The target is a bacterial DUF86 domain-containing protein.

Target sequence: MVDKEKIRSKIQFIQANILKLQQLKERPQEEFLRDFRNVEAAKHLLQVSIEAMLDIANHIIARNRWTTPATSADSFKILAEKGFFSPEELETFLKMIRFRNRIVPIYQAIDDKEIYHILQRSLDDFRVFMKRIILQLF

Starting nanobody, numbered sequentially along the chain: QVQLVETGGGLVQPGGSLRLSCTASGFIFNILVMTWYRQAPGKQRELVAVIIAEDNETNYTDSVRGRFTISRDNTKNMVYLQMNSLKPEDTAVYYCNVNFDNSWGQGTQVTVSS

The two are predicted to dock like this:
Amino acid sequence: MVDKEKIRSKIQFIQANILKLQQLKERPQEEFLRDFRNVEAAKHLLQVSIEAMLDIANHIIARNRWTTPATSADSFKILAEKGFFSPEELETFLKMIRFRNRIVPIYQAIDDKEIYHILQRSLDDFRVFMKRIILQLF
Amino acid sequence: QVQLVETGGGLVQPGGSLRLSCTASGFIFNILVMTWYRQAPGKQRELVAVIIAEDNETNYTDSVRGRFTISRDNTKNMVYLQMNSLKPEDTAVYYCNVNFDNSWGQGTQVTVSS
């Protein structure tokens, strides 16, 4: 049986992060790029929010005793097989994992302008994930 | 920050109907989900119904499915719970919530009794 309170807490964490990301998204690009703190906050908030999505997925998989995922991508693929996500939604979530993998390694640089562009386009993707979890489990 | 006001409760006979309303006010940023909970005396607060703000998709706890309907006014921060075929087991204080926030209103009492 999934721990609904733990999942609810992770959803609240993601939602709080999205509110902060929305404030950063609303800044003009030149203003965003002028202050390294904007870029670093966006990277961190995006990263920890994607990690929270994975935590939710892994918790659901473990509590249902489904096949143990070998990779982060497997976690979302398993949920899609179980009816949580459409094929289009799964593709989006897999792109989010690939983005997280590009910003996590200490030695891999990512262009600050790319962070700004992702910020402009990606916040709804978190909302779709949270919606699917809410509707499936609550 | 978020203020929640629940109304529409009352005393009703088994088989009767009530319509609950909830107004959410204050600073509400990016509404994702609106919910109804209930709490009977001596029990934990439990989820009753959920509605997704973007597309009005809904879900219900099994004990109310087919009898209760959650809805919202898309132009306002309001959510409703239409309760039909009420049973004594539905007796509780009913609370609404936005985005699973920690803020709660005073709730509205529903009592189903002969």

All structures and outcomes here come from a prediction model, and none has been measured in an experiment.

What does Phe29→Ser do in the binder's CDR1? It is expected to help. Both side chains only graze the target's Leu19, so the ring seems to contribute little. Elsewhere, the binder's Tyr37 gains a hydrogen bond to the target's Arg8, and its Phe100 now rests against the target's Phe138, suggesting an indirect benefit. This design becomes the template, the best so far and the base for further edits.

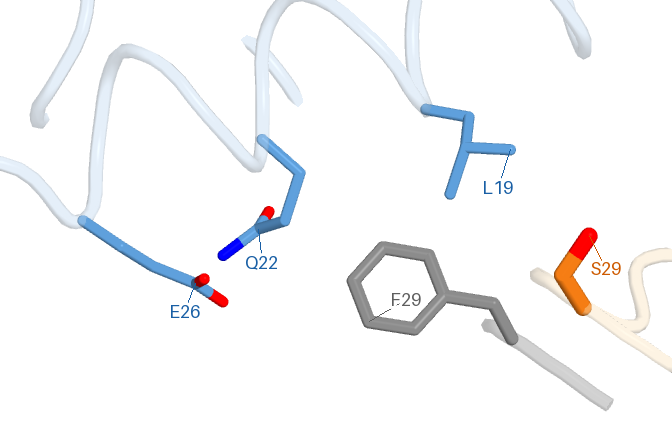
Phe29→Ser beside the target's Leu19, Gln22 and Glu26, with the old side chain gray, the new one orange and target residues blue. Here and below, any dashes link polar atoms that lie close in one sampled model; the discussion ignores those that don't recur across predictions.

How does Phe100→Trp fare in CDR3? It scores below the template and is dropped. Phe100 lies against the target's Arg8, Ile134 and Phe138, and its backbone hydrogen-bonds to Gln12. Tryptophan keeps Arg8 and Ile134 and reaches Ile11, but loses Phe138 and the Gln12 bond. The binder's Tyr37 also lets go of Arg8, and its Leu32 leaves the target's Met130, so the larger ring may disturb the surrounding fit.

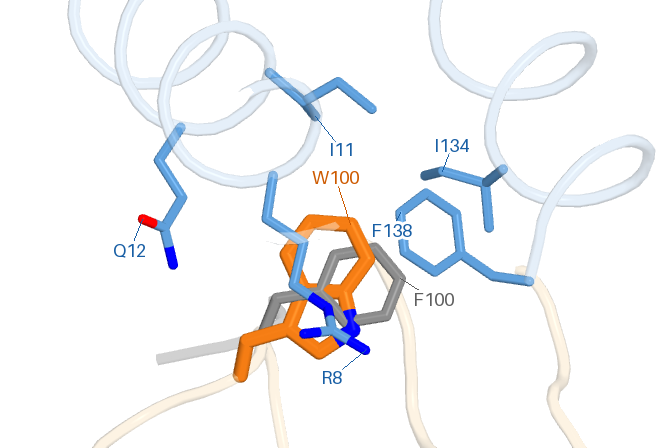
Phe100→Trp with the target's Arg8, Ile11, Gln12, Ile134 and Phe138.

What about Asn99→Tyr, one position earlier in the loop? Predicted binding is much weaker, and Asn99 stays. Asparagine brushes the target's Gln12 and Gln15, tyrosine only Gln12. More tellingly, the binder's Leu32 and Ile52 both lose the target's Ile134. The bulky ring perhaps shifts the loops away from that hydrophobic residue.

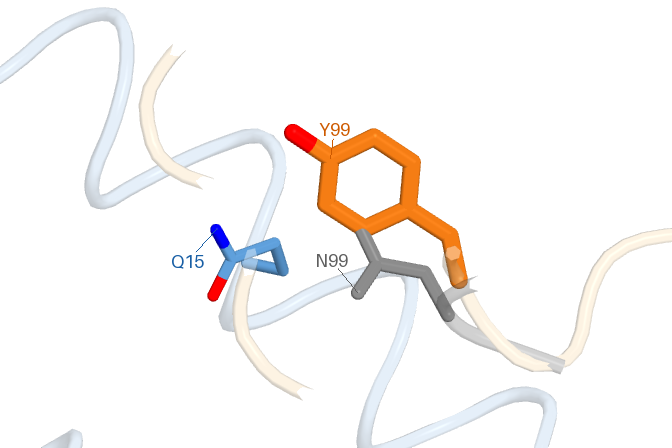
Asn99→Tyr near the target's Gln15.

What happens with Leu32→Val in CDR1? The modelled interface deteriorates sharply, so the edit is discarded. Leucine touches the target's Gln15, Met130 and Ile134, while valine, a carbon shorter, apparently reaches only Gln15. The binder's Tyr37 also loses its bond to Arg8, and its Phe100 parts from the target's Phe138.

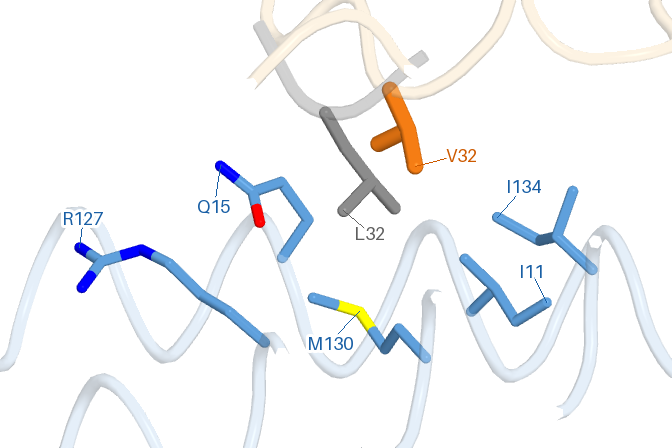
Leu32→Val with the target's Ile11, Gln15, Arg127, Met130 and Ile134.

How does the target respond to Phe100→Arg? The calculation strongly disfavors it, and the template stands. The model finds no reliable placement for the binder, so there are no new contacts to read. A positive charge plausibly suits neither the target's Arg8 nor the hydrophobic Ile134 and Phe138 that the ring used to cover.

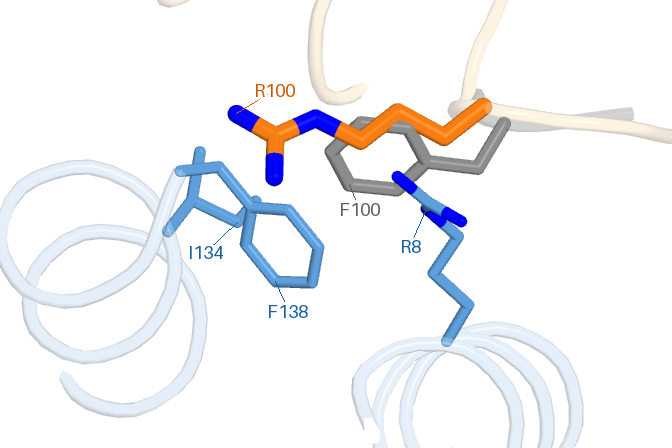
Phe100→Arg laid onto the template's pose, with the target's Arg8, Ile134 and Phe138.

What if Leu32→Pro and Phe100→His are made together? The pair scores far below the template and is set aside. The binding position becomes uncertain. Proline constrains the backbone and histidine is more polar than phenylalanine, and both replace side chains that covered the target's Ile134. This round cannot divide the loss between them.

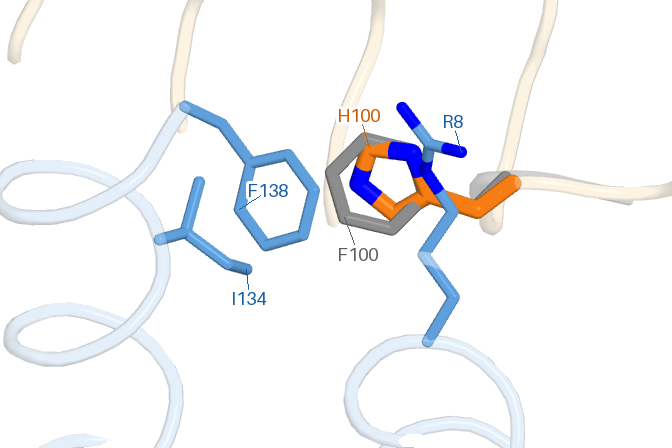
Phe100→His laid onto the template's pose, with the target's Arg8, Ile134 and Phe138.

What does Ile52→Tyr do in CDR2? It is expected to hurt badly and is not kept. Isoleucine nestles against the target's Lys131, Ile134 and Leu135. With tyrosine, the binder adopts another pose, in which the ring meets the target's Arg65. The original site may lack room for it.

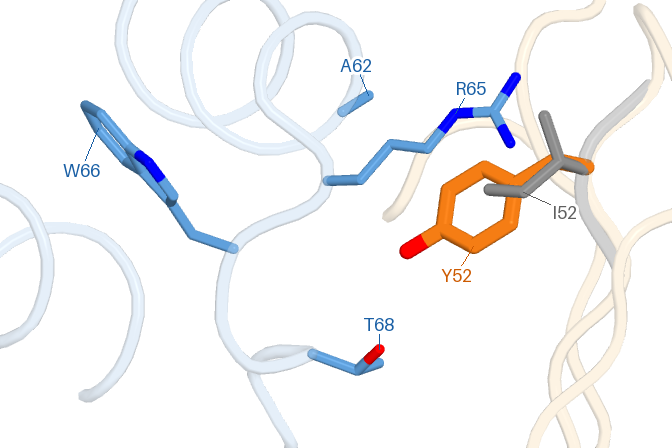
Ile52→Tyr with the old binder laid onto the new pose, near the target's Ala62, Arg65, Trp66 and Thr68.

How do Leu32→Val and Ile52→Val behave in combination? Predicted binding is far weaker, and neither is retained. The model cannot place this variant with confidence. Both edits shorten side chains that touched the target's Ile134, probably leaving it poorly covered. Val32 was already costly alone, so the effect of Val52 remains unknown.

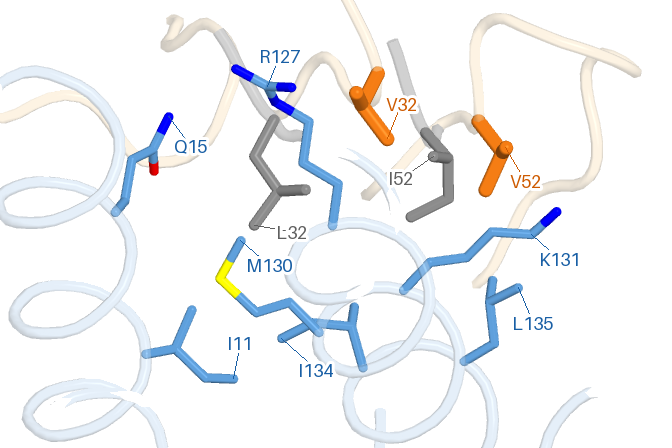
Ile52→Val and Leu32→Val with the target's Ile11, Gln15, Arg127, Met130, Lys131, Ile134 and Leu135.

What comes of Glu54→Asp in CDR2? The modelled interface improves, and this design becomes the template. Glutamate has no lasting partner, whereas aspartate forms a salt bridge with the target's Arg127. That arginine also gains hydrogen bonds from the binder's Asn30 and the backbone of its Ile31. The charge is unchanged, so the shorter, less flexible side chain presumably positions it better.

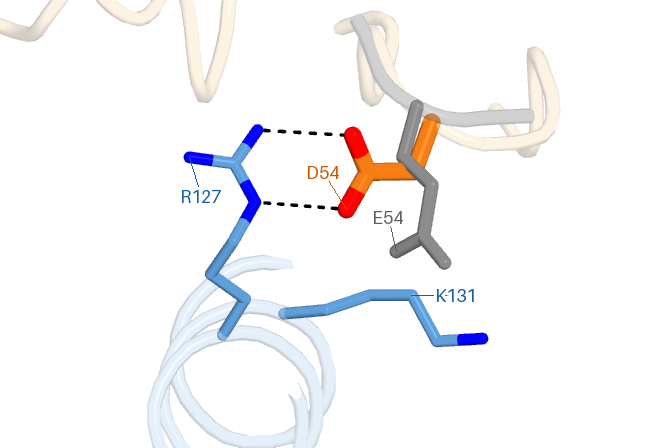
Glu54→Asp with the target's Arg127 and Lys131.

What is the effect of Val33→Trp in CDR1 together with Asp55→Ser in CDR2? The calculation favors the pair, and both edits enter the template. Val33 touched only the target's Ile134, while tryptophan spreads across Ile11, Gln15, Met130, Lys131 and Ile134. Ser55 has no stable contact and gives up the salt bridge to Lys131, which the binder's Asp54 takes over.

Nearby, the binder's Leu32 gains Lys131 and its Val50 gains Ile134, though its Asn30 loses the target's Gln15, Leu19 and Arg127. The broad ring is a plausible source of the gain, but neither edit is tested alone.

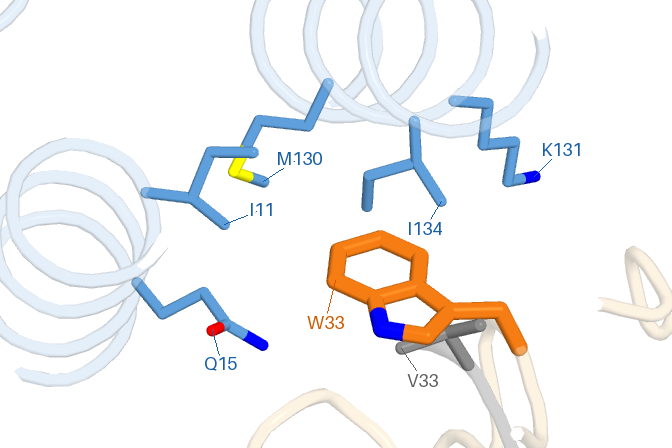
Val33→Trp with the target's Ile11, Gln15, Met130, Lys131 and Ile134.

What does Val50→Ile do, also in CDR2? It scores well below the template, so Val50 remains. Valine contacts the target's Ile134 and Phe138, but isoleucine holds only Ile134. The extra carbon may crowd a close fit, although this change in contacts hardly explains so large a drop.

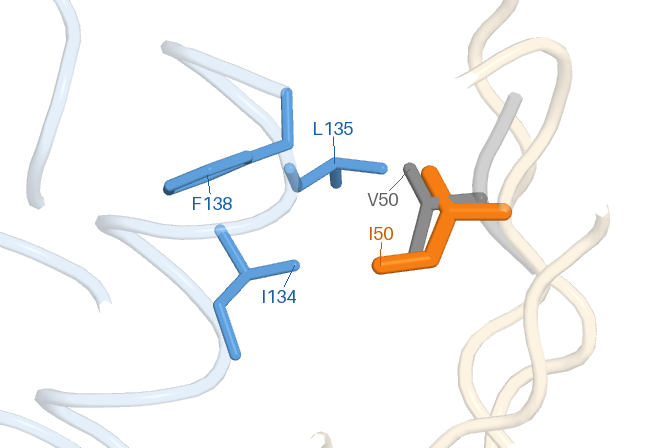
Val50→Ile with the target's Ile134, Leu135 and Phe138.

How does the design fare with Asn59→Gln in CDR2 and Phe100→Tyr in CDR3? The modelled interface deteriorates greatly, and both are dropped. Asn59 hydrogen-bonds to the backbone of the target's Leu135 and leans on Phe138. The longer glutamine touches both but loses the bond.

Tyr100 keeps the packing against the target's Arg8, Ile11 and Ile134 and the backbone bond to Gln12, and adds Leu137. However, the backbones of binder residues 100 and 101 no longer bond to Arg8. The lost hydrogen bonds may explain the result, but neither edit can be singled out.

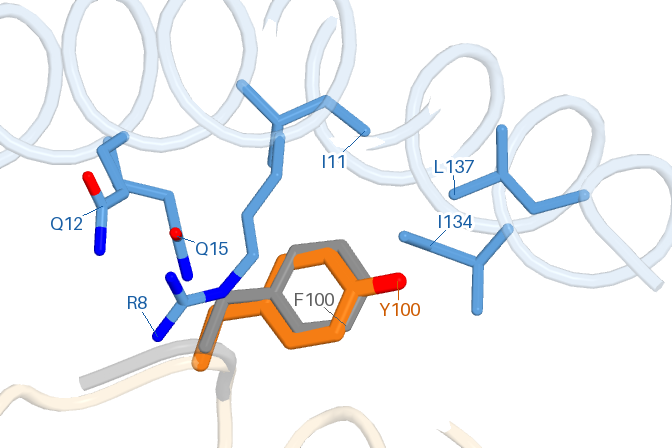
Phe100→Tyr with the target's Arg8, Ile11, Gln12, Gln15, Ile134 and Leu137.

What follows from Glu57→Trp in CDR2? Predicted binding weakens severely, so Glu57 is kept. Glutamate forms a salt bridge with the target's Arg132 and lies along Leu135, whereas the variant has no dependable pose. Losing the charge, adding bulk, or both could be responsible.

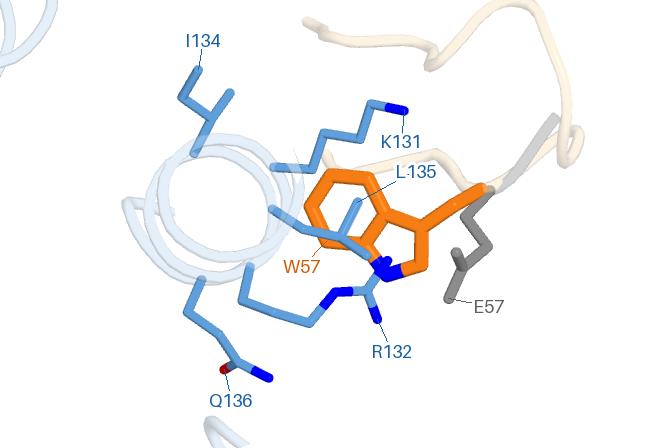
Glu57→Trp laid onto the template's pose, with the target's Lys131, Arg132, Ile134, Leu135 and Gln136.

And what of Asn59→Tyr? It is heavily disfavored by the calculation and goes no further. The model does not settle on a binding position. Tyrosine is probably too long to reproduce asparagine's bond to the backbone of the target's Leu135, a reading that also fits the bond's loss with glutamine.

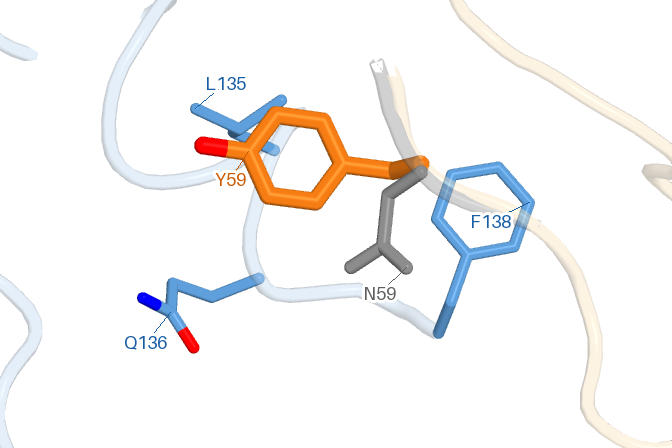
Asn59→Tyr laid onto the template's pose, with the target's Leu135, Gln136 and Phe138.

What does Phe100→Ile change? It is expected to hurt, and the template keeps Phe100. Isoleucine still touches the target's Arg8, Ile11 and Ile134, and it packs against Gln12 while keeping the backbone bond there. The binder's Val50 also gains the target's Leu135, but position 100 loses its backbone bond to Arg8. Since tryptophan also fell short, phenylalanine's size and shape seem to matter beyond hydrophobicity alone.

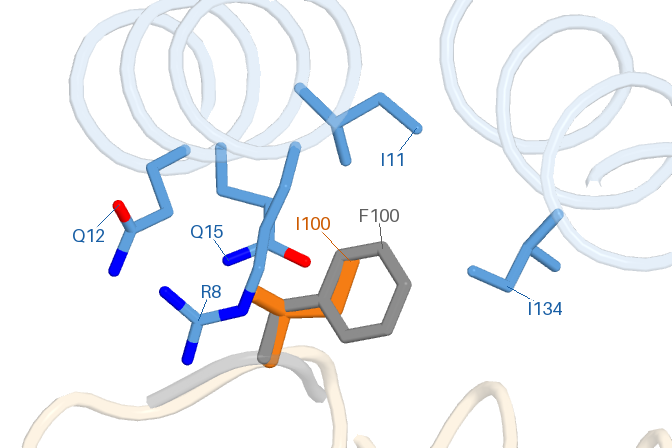
Phe100→Ile with the target's Arg8, Ile11, Gln12, Gln15 and Ile134.

What happens when Glu57→Trp is paired with Asn102→Leu in CDR3? The variant scores far below the template and is discarded. No trustworthy pose emerges. Besides removing the salt bridge to the target's Arg132, the pair removes the amide that hydrogen-bonds to its Gln12. Trp57 alone did similar damage, so little can be concluded about Leu102.

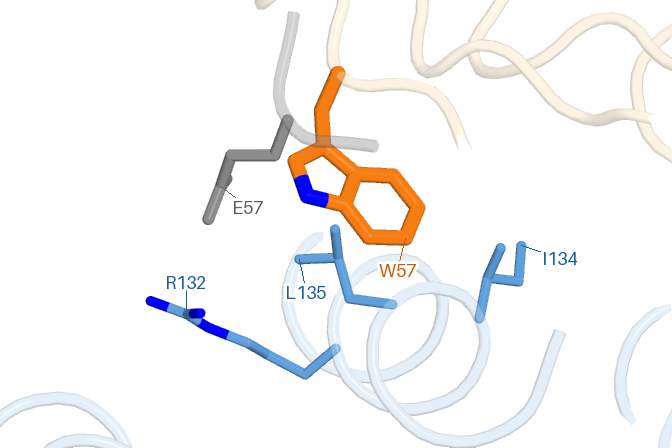
Glu57→Trp with the target's Arg132, Ile134 and Leu135.

How does Asn102→Asp compare? Predicted binding is essentially unchanged, and the template keeps Asn102. The similarly sized aspartate also hydrogen-bonds to the target's Gln12, and its charge brings no evident benefit.

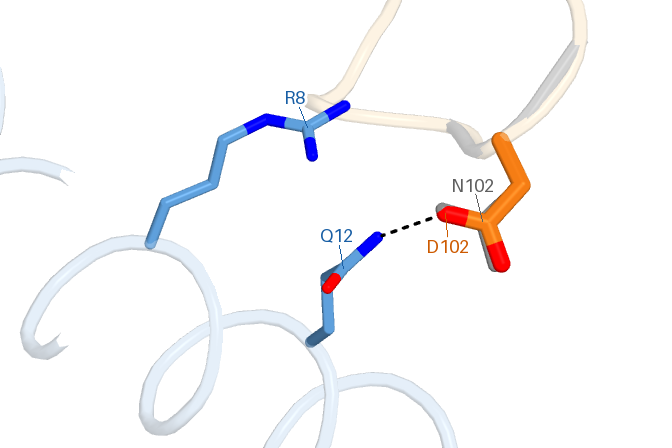
Asn102→Asp with the target's Arg8 and Gln12.

The best design overall carries Phe29→Ser, Val33→Trp, Glu54→Asp and Asp55→Ser. It scores far above the starting nanobody, and its interface is predicted with confidence.

Final sequence: QVQLVETGGGLVQPGGSLRLSCTASGFISNILWMTWYRQAPGKQRELVAVIIADSNETNYTDSVRGRFTISRDNTKNMVYLQMNSLKPEDTAVYYCNVNFDNSWGQGTQVTVSS

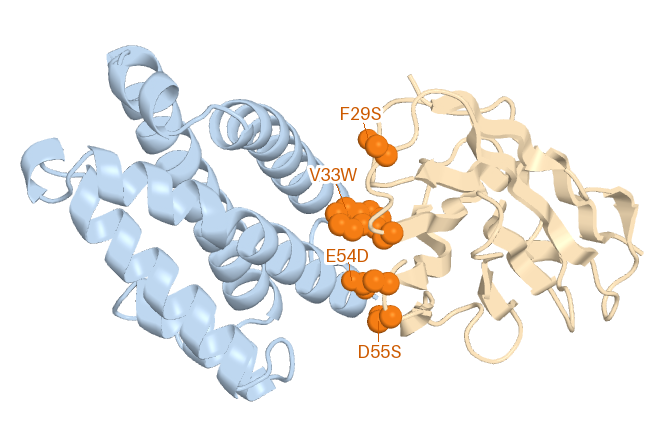
The whole complex, with the target pale blue, the binder pale orange and side chains that differ from the start as orange spheres.

The predictions favor close hydrophobic cover of the target's helical patch around Ile11, Met130, Ile134 and Leu135, extending to the loop residue Phe138. The binder supplies this with a broad ring at Trp33, a smaller ring at Phe100, compact branched side chains at Val50 and Ile52, and framework Leu47 against Phe138. Its Leu32, which ends up against the target's Arg127 and Lys131, is favored over valine.

Around that patch, the predictions favor acids facing the target's basic residues, with the binder's Asp54 at Lys131 and its Glu57 at Arg132. They also favor short polar side chains: Asn59 for the backbone of the target's Leu135, and asparagine or aspartate at 102 for its Gln12. The backbone of binder residues 99 to 101 adds bonds to the target's Arg8, Gln12 and Gln15 that appear worth preserving.

The calculations advise against large aromatics at binder positions 52, 57, 59 and 99, against enlarging Val50 or shortening Leu32, and against replacing Phe100, especially with a positive charge.